# A helical minibinder against the ATP synthase epsilon chain

The target was the epsilon chain of bacterial ATP synthase, a subunit of the enzyme's central stalk.

Target sequence: MATLHLKIVTPEQLFLEEDVEAVNVQTSEGELGILPHHANLMARLSPGELRIKKGSKEDRLASGGGFLQMVDNNLTIMTDLAVSEENINEKAVEEALKRAQEALKQKQTLSDEEYATTLAIIEKSAAQLKIKRRHRKNY

Starting binder sequence: MTVEEVIKGFRETRESLFRLKAKMEKNPVTKEDVEELSRLANRQYELFLEEIEVIKKEKIPPETLRELKKARRRLKQAMQDALDVVAAKR

Folding the sequences together gives this model.
């Protein structure tokens, strides 16, 4: 099976380096499916679901904002957050979301950088909760 | 690399992105501009890996760690801004 070389890096680690058959990502221009030997491209990554197909398996990650680049069959993703669905701590994410929302209520005390960081936390938290809760409609 | 070299790398790469963004805002985006943006993106990736290693290997004072993280976030924002200019002109 044809593969592309995927690297995902966060501020804390090289999260994943693996040969995979397909990657679906959220970009500023919509969802993008990347297959082996895809044309070279660069795009802004949007917070959301990142899906990785290898054989019969498909892994789901919550990702933050960031950047992706496909060059010569190498896909590099640099993002604020990469966490596997099974590792999402819903309670901790809810608490982080609450703190960020409270900080926005006092936005006049935030620098431009602090404000942007706070919004990024809200977006990352929403992406994680959406993935974790996708099966909970039935309560 | 040392923590100071990583910070300097972040700042220099951000400055290059700022100049490239300014050029692309005032002129049509050329093939050479896209190639430079790709090179700066690779540099950003290399610096992120170096940052990870520096944090593992050194006991970094809290003030220096805050400065490092600030420089990284500013570089990330500059890259996003440059990508937005390219997208807007396509």
């Amino acid at each position: 099976m044809a593969t592309l070389h995927l690297k995902i890096v966060t501020p804390e680690q090289l999260f994943l380096e693996e040969d995979v058959e397909a990657v679906n990502v959220q970009t500023s221009e919509g969802e993008l499916g990347i297959l082996p030997h895809h044309a070279n491209l660069m795009a802004r990554l949007s917070p959301g679901e990142l899906r990785i197909k290898k054989g019969s398996k498909e892994d789901r990650l919550a990702s933050g904002g960031g950047f992706l680049q496909m060059v010569d069959n190498n896909l590099t993703i640099m993002t604020d957050l990469a966490v596997s669905e099974e590792n999402i701590n819903e309670k901790a994410v809810e608490e982080a979301l609450k703190r960020a929302q409270e900080a926005l209520k006092q936005k006049q005390t935030l620098s431009d950088e602090e404000y942007a960081t706070t919004l990024a936390i809200i977006e990352k938290s929403a992406a994680q909760l959406k993935i974790k809760r996708r099966h909970r409609k039935n309560y | 690399m040392t923590v100071e070299e990583v910070i300097k790398g972040f700042r220099e790469t951000r400055e290059s992105l700022f100049r490239l963004k300014a050029k692309m805002e005032k002129n049509p985006v050329t093939k050479e501009d896209v190639e430079e943006l790709s090179r700066l993106a690779n540099r950003q990736y290399e610096l992120f890996l170096e940052e990870i290693e520096v944090i593992k290997k050194e006991k970094i004072p809290p003030e220096t760690l805050r400065e490092l993280k600030k420089a990284r976030r500013r570089l990330k924002q500059a890259m996003q801004d440059a990508l937005d200019v390219v997208a807007a002109k396509r």

The site centred on target strands bearing V9, M42, R44, F67, Q69 and M78, with P11 in an adjoining loop and E113 on a helix. The 90-residue binder met this surface with its second and third helices. All structures and binding outcomes described here were computed rather than measured. Each mutant was made from the best design so far and compared with it.

## The edges of the interface

R73->K, on binder helix 3, brought a large predicted loss. The arginine had formed a salt bridge with target E113, and with lysine the binder could not be placed reliably. Since the charge was preserved, the reach and forked hydrogen-bonding group of arginine probably mattered.

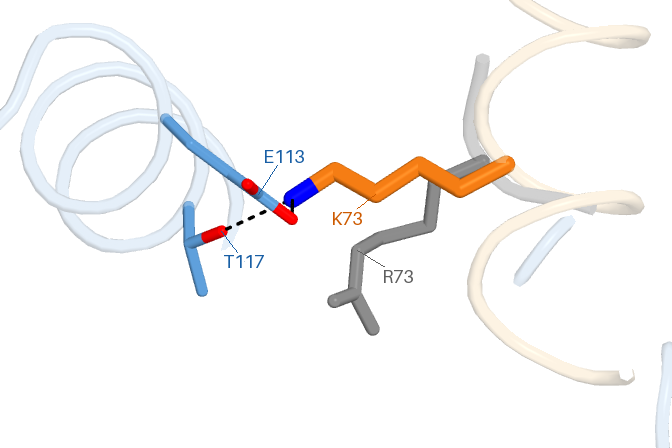
R73->K beside target E113 and T117, with the old side chain gray, the new one orange and target residues blue. Only one of the repeated predictions is pictured each time, with dashes for its possible hydrogen bonds; the text counts only contacts that most of the models share.

With V34->M, on helix 2, computed binding went up sharply, and this mutant became the best design so far. Neither side chain made a consistent contact with the target, although binder Q44 gained packing against target F67. The effect may have been indirect, and the contacts do not explain its size.

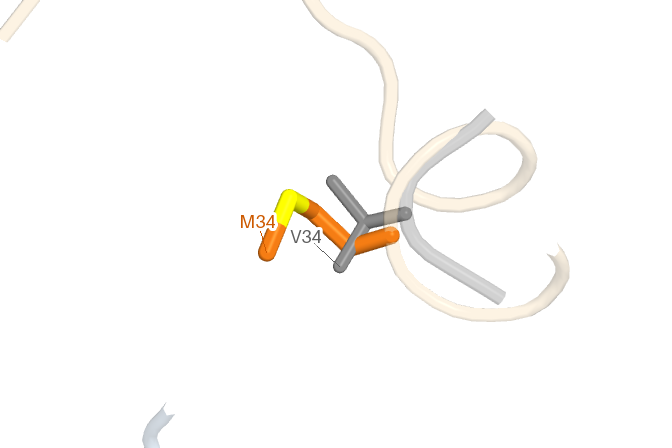
V34->M, with no target residue near enough to be drawn.

D84->Q was strongly disfavored by the calculation. The aspartate, on helix 3, had paired with target R44, and the mutant had no dependable binding geometry. Glutamine is both neutral and longer, and either difference could have upset the pairing.

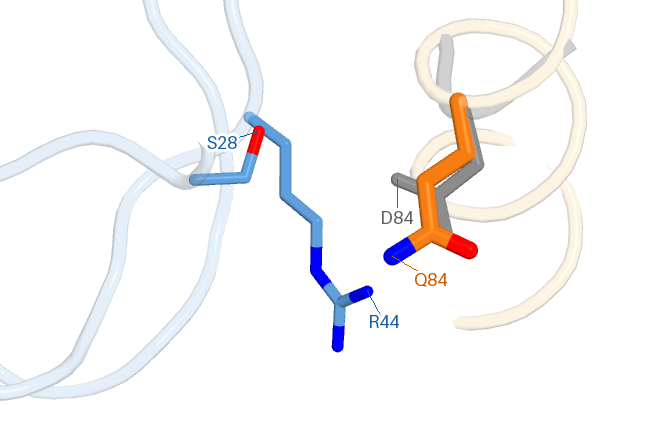
D84->Q laid onto the earlier design's pose, with target S28 and R44.

## The central strands and their flanks

Q44->E left predicted affinity about the same and was not kept. Glutamate at this helix 2 position lay against target F67 and M78 as glutamine had, suggesting that their shared shape counted more than charge. Binder F48 picked up target T10 and P11, and binder I52 also reached P11, while binder K76 lost its packing against target D80.

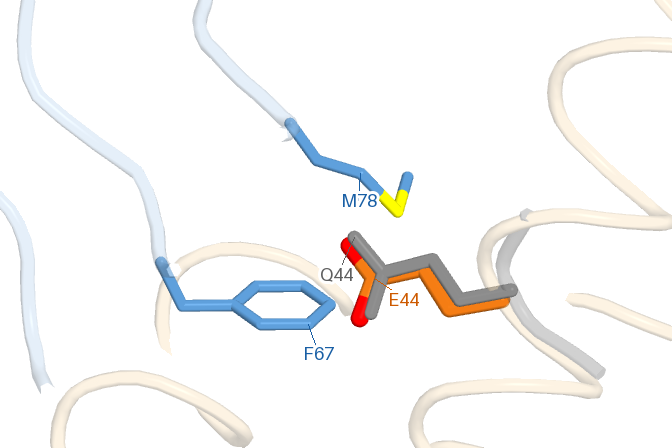
Q44->E with target F67 and M78.

R72->P made little difference to computed binding and was also set aside. Proline retained the arginine's contact with target P11, so the positive charge seemed dispensable. Binder F48 and I52 again gained contacts around that loop, while binder R73 lost one with target A116. Proline usually strains a helix, but no net cost appeared here.

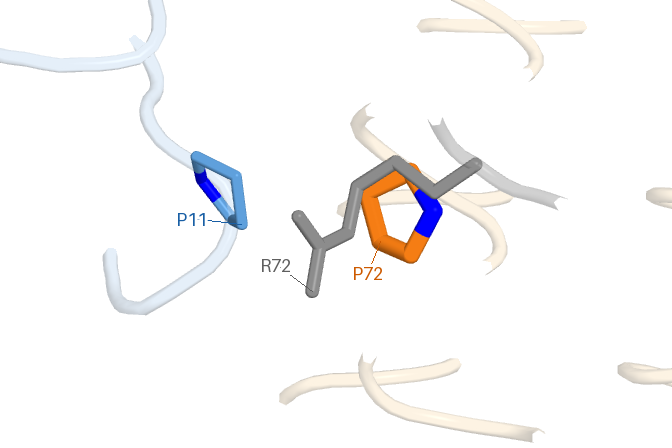
R72->P with target P11.

Predicted binding was essentially unchanged by K70->R, so lysine stayed. It had rested against target E113, and arginine added a salt bridge to that contact. With binder R73 already paired to the same glutamate, a second cation may have had little to offer.

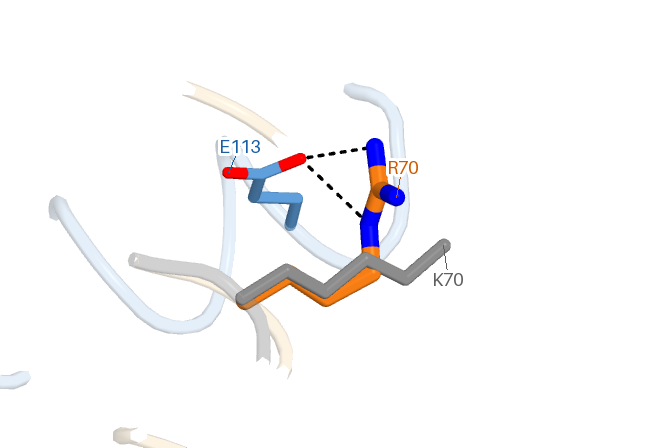
K70->R with target E113.

## The hydrophobic face and the neighbouring arginine

L49->F was predicted to impair binding severely. The leucine, on helix 2, had only grazed target V9 and L14, and the mutant yielded no well-defined complex. A light contact need not mean spare room, and the rigid ring may have crowded the interface or the binder's own helices.

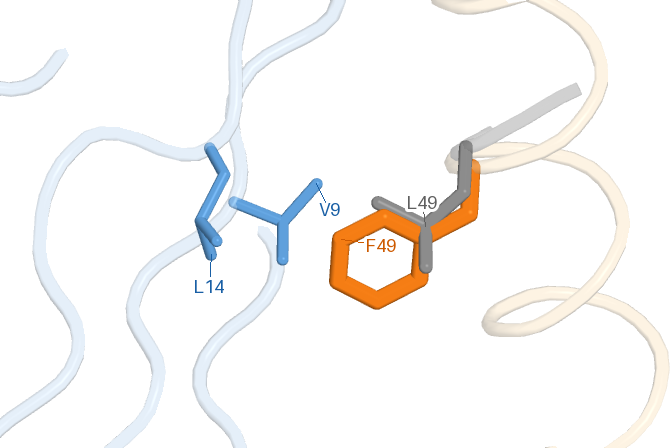
L49->F with target V9 and L14.

For L83->F, predicted affinity was far lower. Leucine on helix 3 had nestled against target M42, R44 and F67, whereas phenylalanine left the binder's placement uncertain. Both are hydrophobic, which points to size or shape as the likely problem.

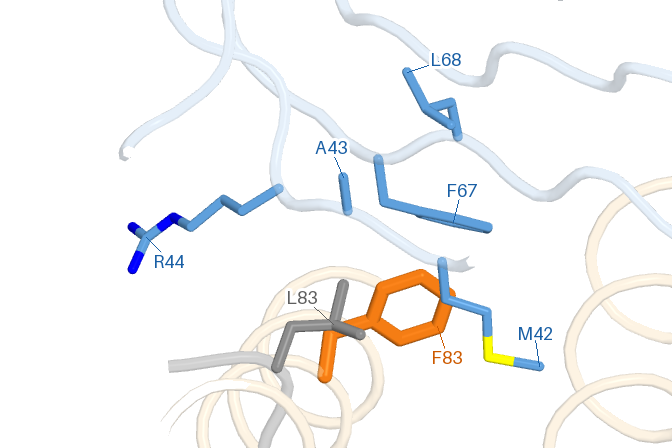
L83->F with target M42, A43, R44, F67 and L68.

Computed binding went down with Y45->F. Both rings, projecting from helix 2, covered target K7, V9, T76 and M78. Elsewhere, binder L49 settled against target V9, and binder R73 exchanged packing with target A116 for E113. The tyrosine hydroxyl may suit the polar surroundings of target K7 and T76, but no specific hydrogen bond accounted for the loss.

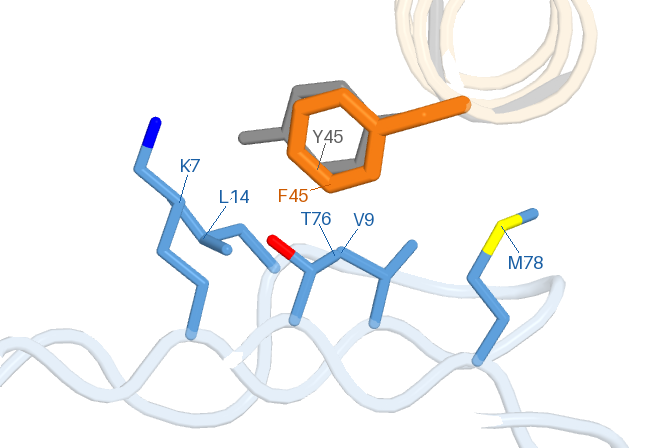
Y45->F with target K7, V9, L14, T76 and M78.

D84->E gave a large predicted loss. Glutamate kept the salt bridge to target R44 and also packed against it, so the contacts offer no explanation. Glutamine and glutamate are each one methylene longer than aspartate, and their similar outcomes suggest that this position needed a short side chain. The best design so far still carried only V34->M.

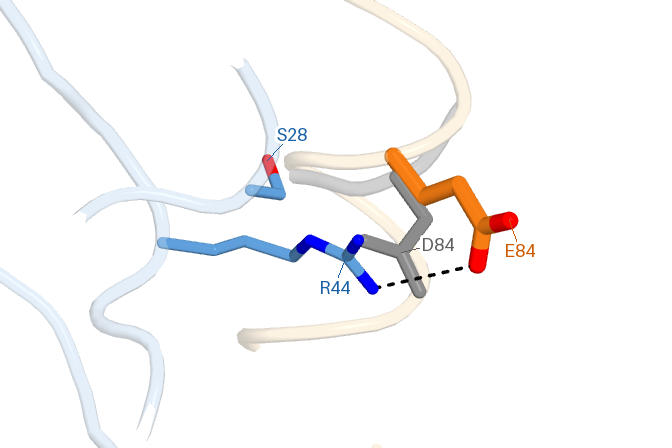
D84->E with target S28 and R44.

## Around the target's M78 and glycine loop

F48->Y was predicted to improve binding and was carried forward. In the preceding design, this helix 2 phenylalanine had packed only against target V9. Tyrosine spanned target V9, T10, P11 and M78, and binder I52 gained contact with P11. Its polar tip plausibly suited the junction of strand and loop, letting the ring lie across more of the surface.

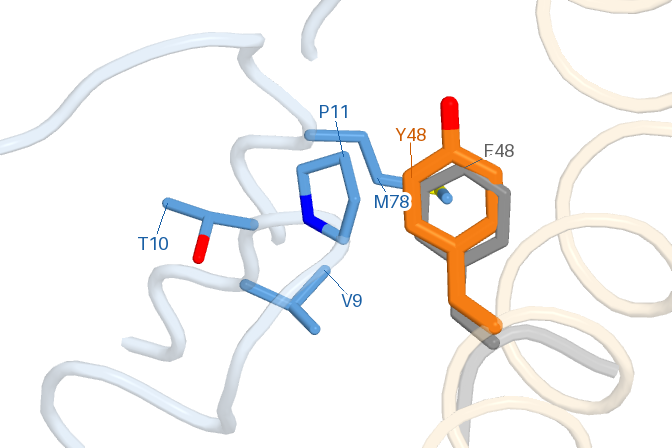
F48->Y with target V9, T10, P11 and M78.

K76->M produced a predicted gain and joined the best design so far. The lysine, on helix 3, had touched target G65 and formed a salt bridge with target D80. Methionine lay instead against target G66, F67 and M78. Covering that nonpolar patch with a flexible hydrophobic chain was apparently worth more than the ion pair, whose partners must shed water to meet.

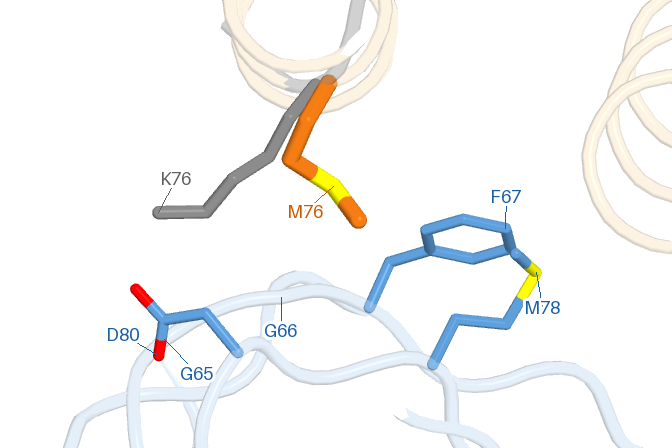
K76->M with target G65, G66, F67, M78 and D80.

With Q80->E, computed binding held level, and glutamine was retained. Both residues leaned from helix 3 against target R44 and hydrogen-bonded to the backbone of target G66. Glutamate added a salt bridge to R44, and binder D84 gained packing there. Because D84 already supplied a countercharge, another acid may have been redundant.

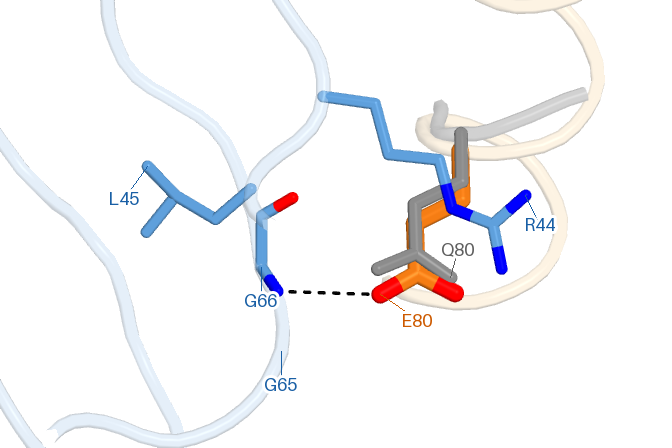
Q80->E with target R44, L45, G65 and G66.

The calculation neither favored nor disfavored Y48->W, which was not adopted. Tryptophan preserved the tyrosine's contacts with target V9, T10, P11 and M78 and extended to T79. There seemed to be room for a larger ring, though tyrosine probably already covered the useful surface.

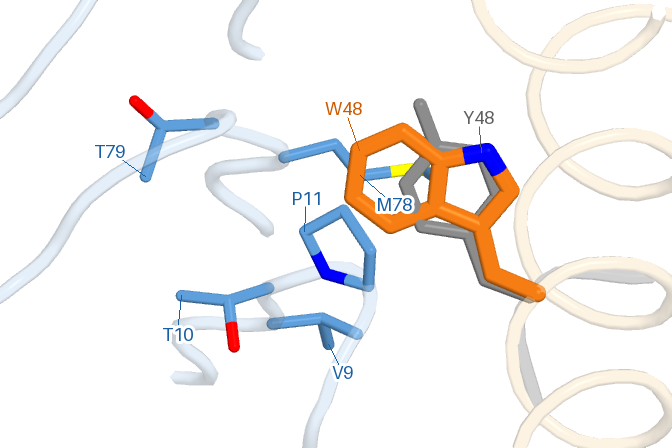
Y48->W with target V9, T10, P11, M78 and T79.

Predicted affinity for Q80->L was about equal to that of the best design so far, which stood. Leucine stayed against target R44 and replaced the hydrogen bond to target G66 with packing, while binder R90 lost its salt bridge to target E29. Either those polar links contributed little or the new packing made up for them.

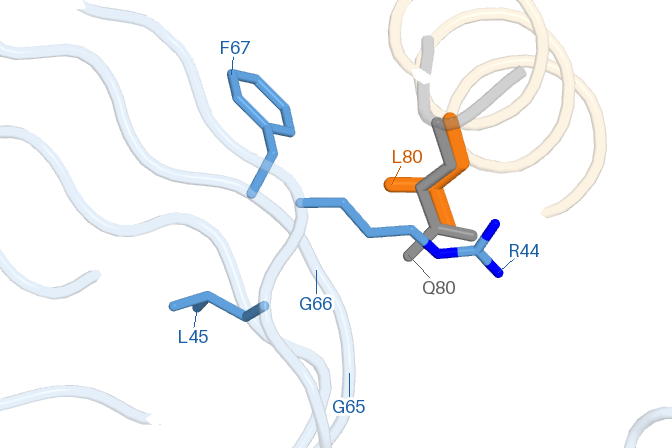
Q80->L with target R44, L45, G65, G66 and F67.

## The middle of binder helix 2

N42->S had no appreciable effect on computed binding and was not kept. Asparagine had hydrogen-bonded to target Q69, which the shorter serine scarcely reached. Binder S38 gained a backbone hydrogen bond with that glutamine, perhaps compensating.

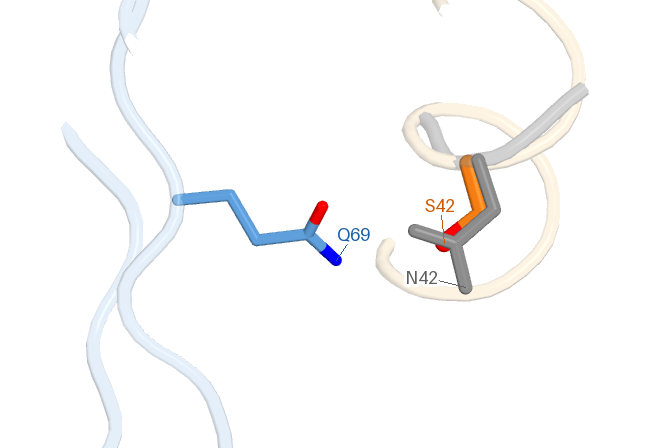
N42->S with target Q69.

Predicted affinity was lower with Q44->W. Tryptophan touched target F67 and M78 as glutamine had, but binder M76 lost contact with target M78, and binder I52 with target P11. Given that the similarly sized glutamate had been tolerated, the bulky indole probably displaced neighbouring packing.

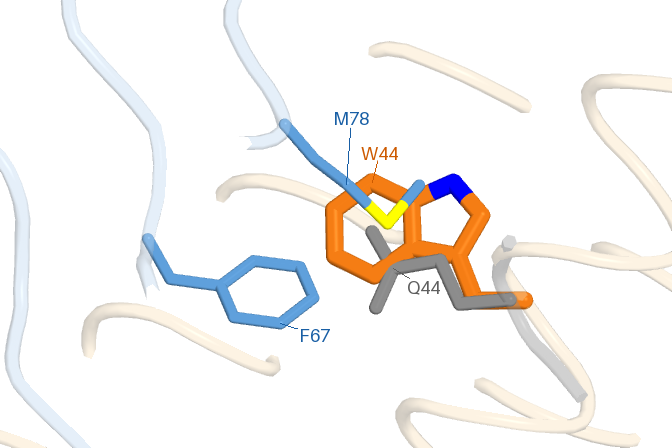
Q44->W with target F67 and M78.

## The interface as a whole

The best design overall carried V34->M + F48->Y + K76->M. Its predicted binding was far stronger than that of the starting design, and its interface was modelled with confidence.

Final binder sequence: MTVEEVIKGFRETRESLFRLKAKMEKNPVTKEDMEELSRLANRQYELYLEEIEVIKKEKIPPETLRELKKARRRLMQAMQDALDVVAAKR

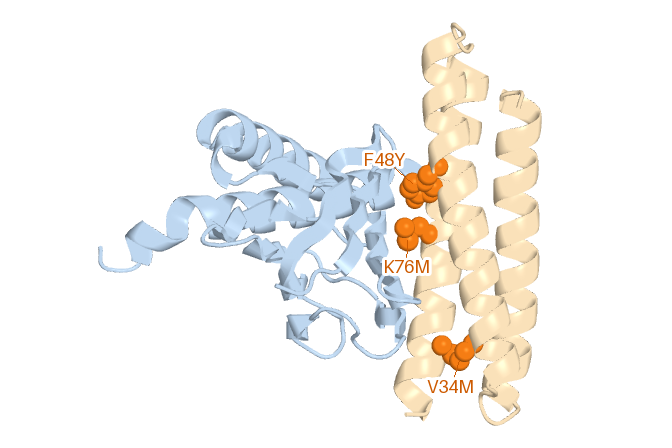
The final complex, with the target pale blue, the binder pale orange and side chains that differ from the start as orange spheres.

The predictions favored a binder that covered the target's nonpolar strands with closely fitted side chains. That meant tyrosine at binder position 45, tyrosine or tryptophan at 48 reaching target P11, methionine at 76 over target F67 and M78, and leucine at 83 against target M42. Methionine at binder position 34 was strongly favored despite having no steady partner on the target. Around this patch, the calculation preferred two particular ion pairs, binder R73 with target E113 and binder D84 with target R44, where even replacements of the same charge brought large predicted losses.

Binder positions 42, 70, 72 and 80 tolerated the mutations tried, and extra salt bridges to already paired target residues brought no predicted gain. The predictions argued against aromatic bulk at binder positions 44, 49 and 83, removing the hydroxyl at 45, shortening the cation at 73 and lengthening the side chain at 84.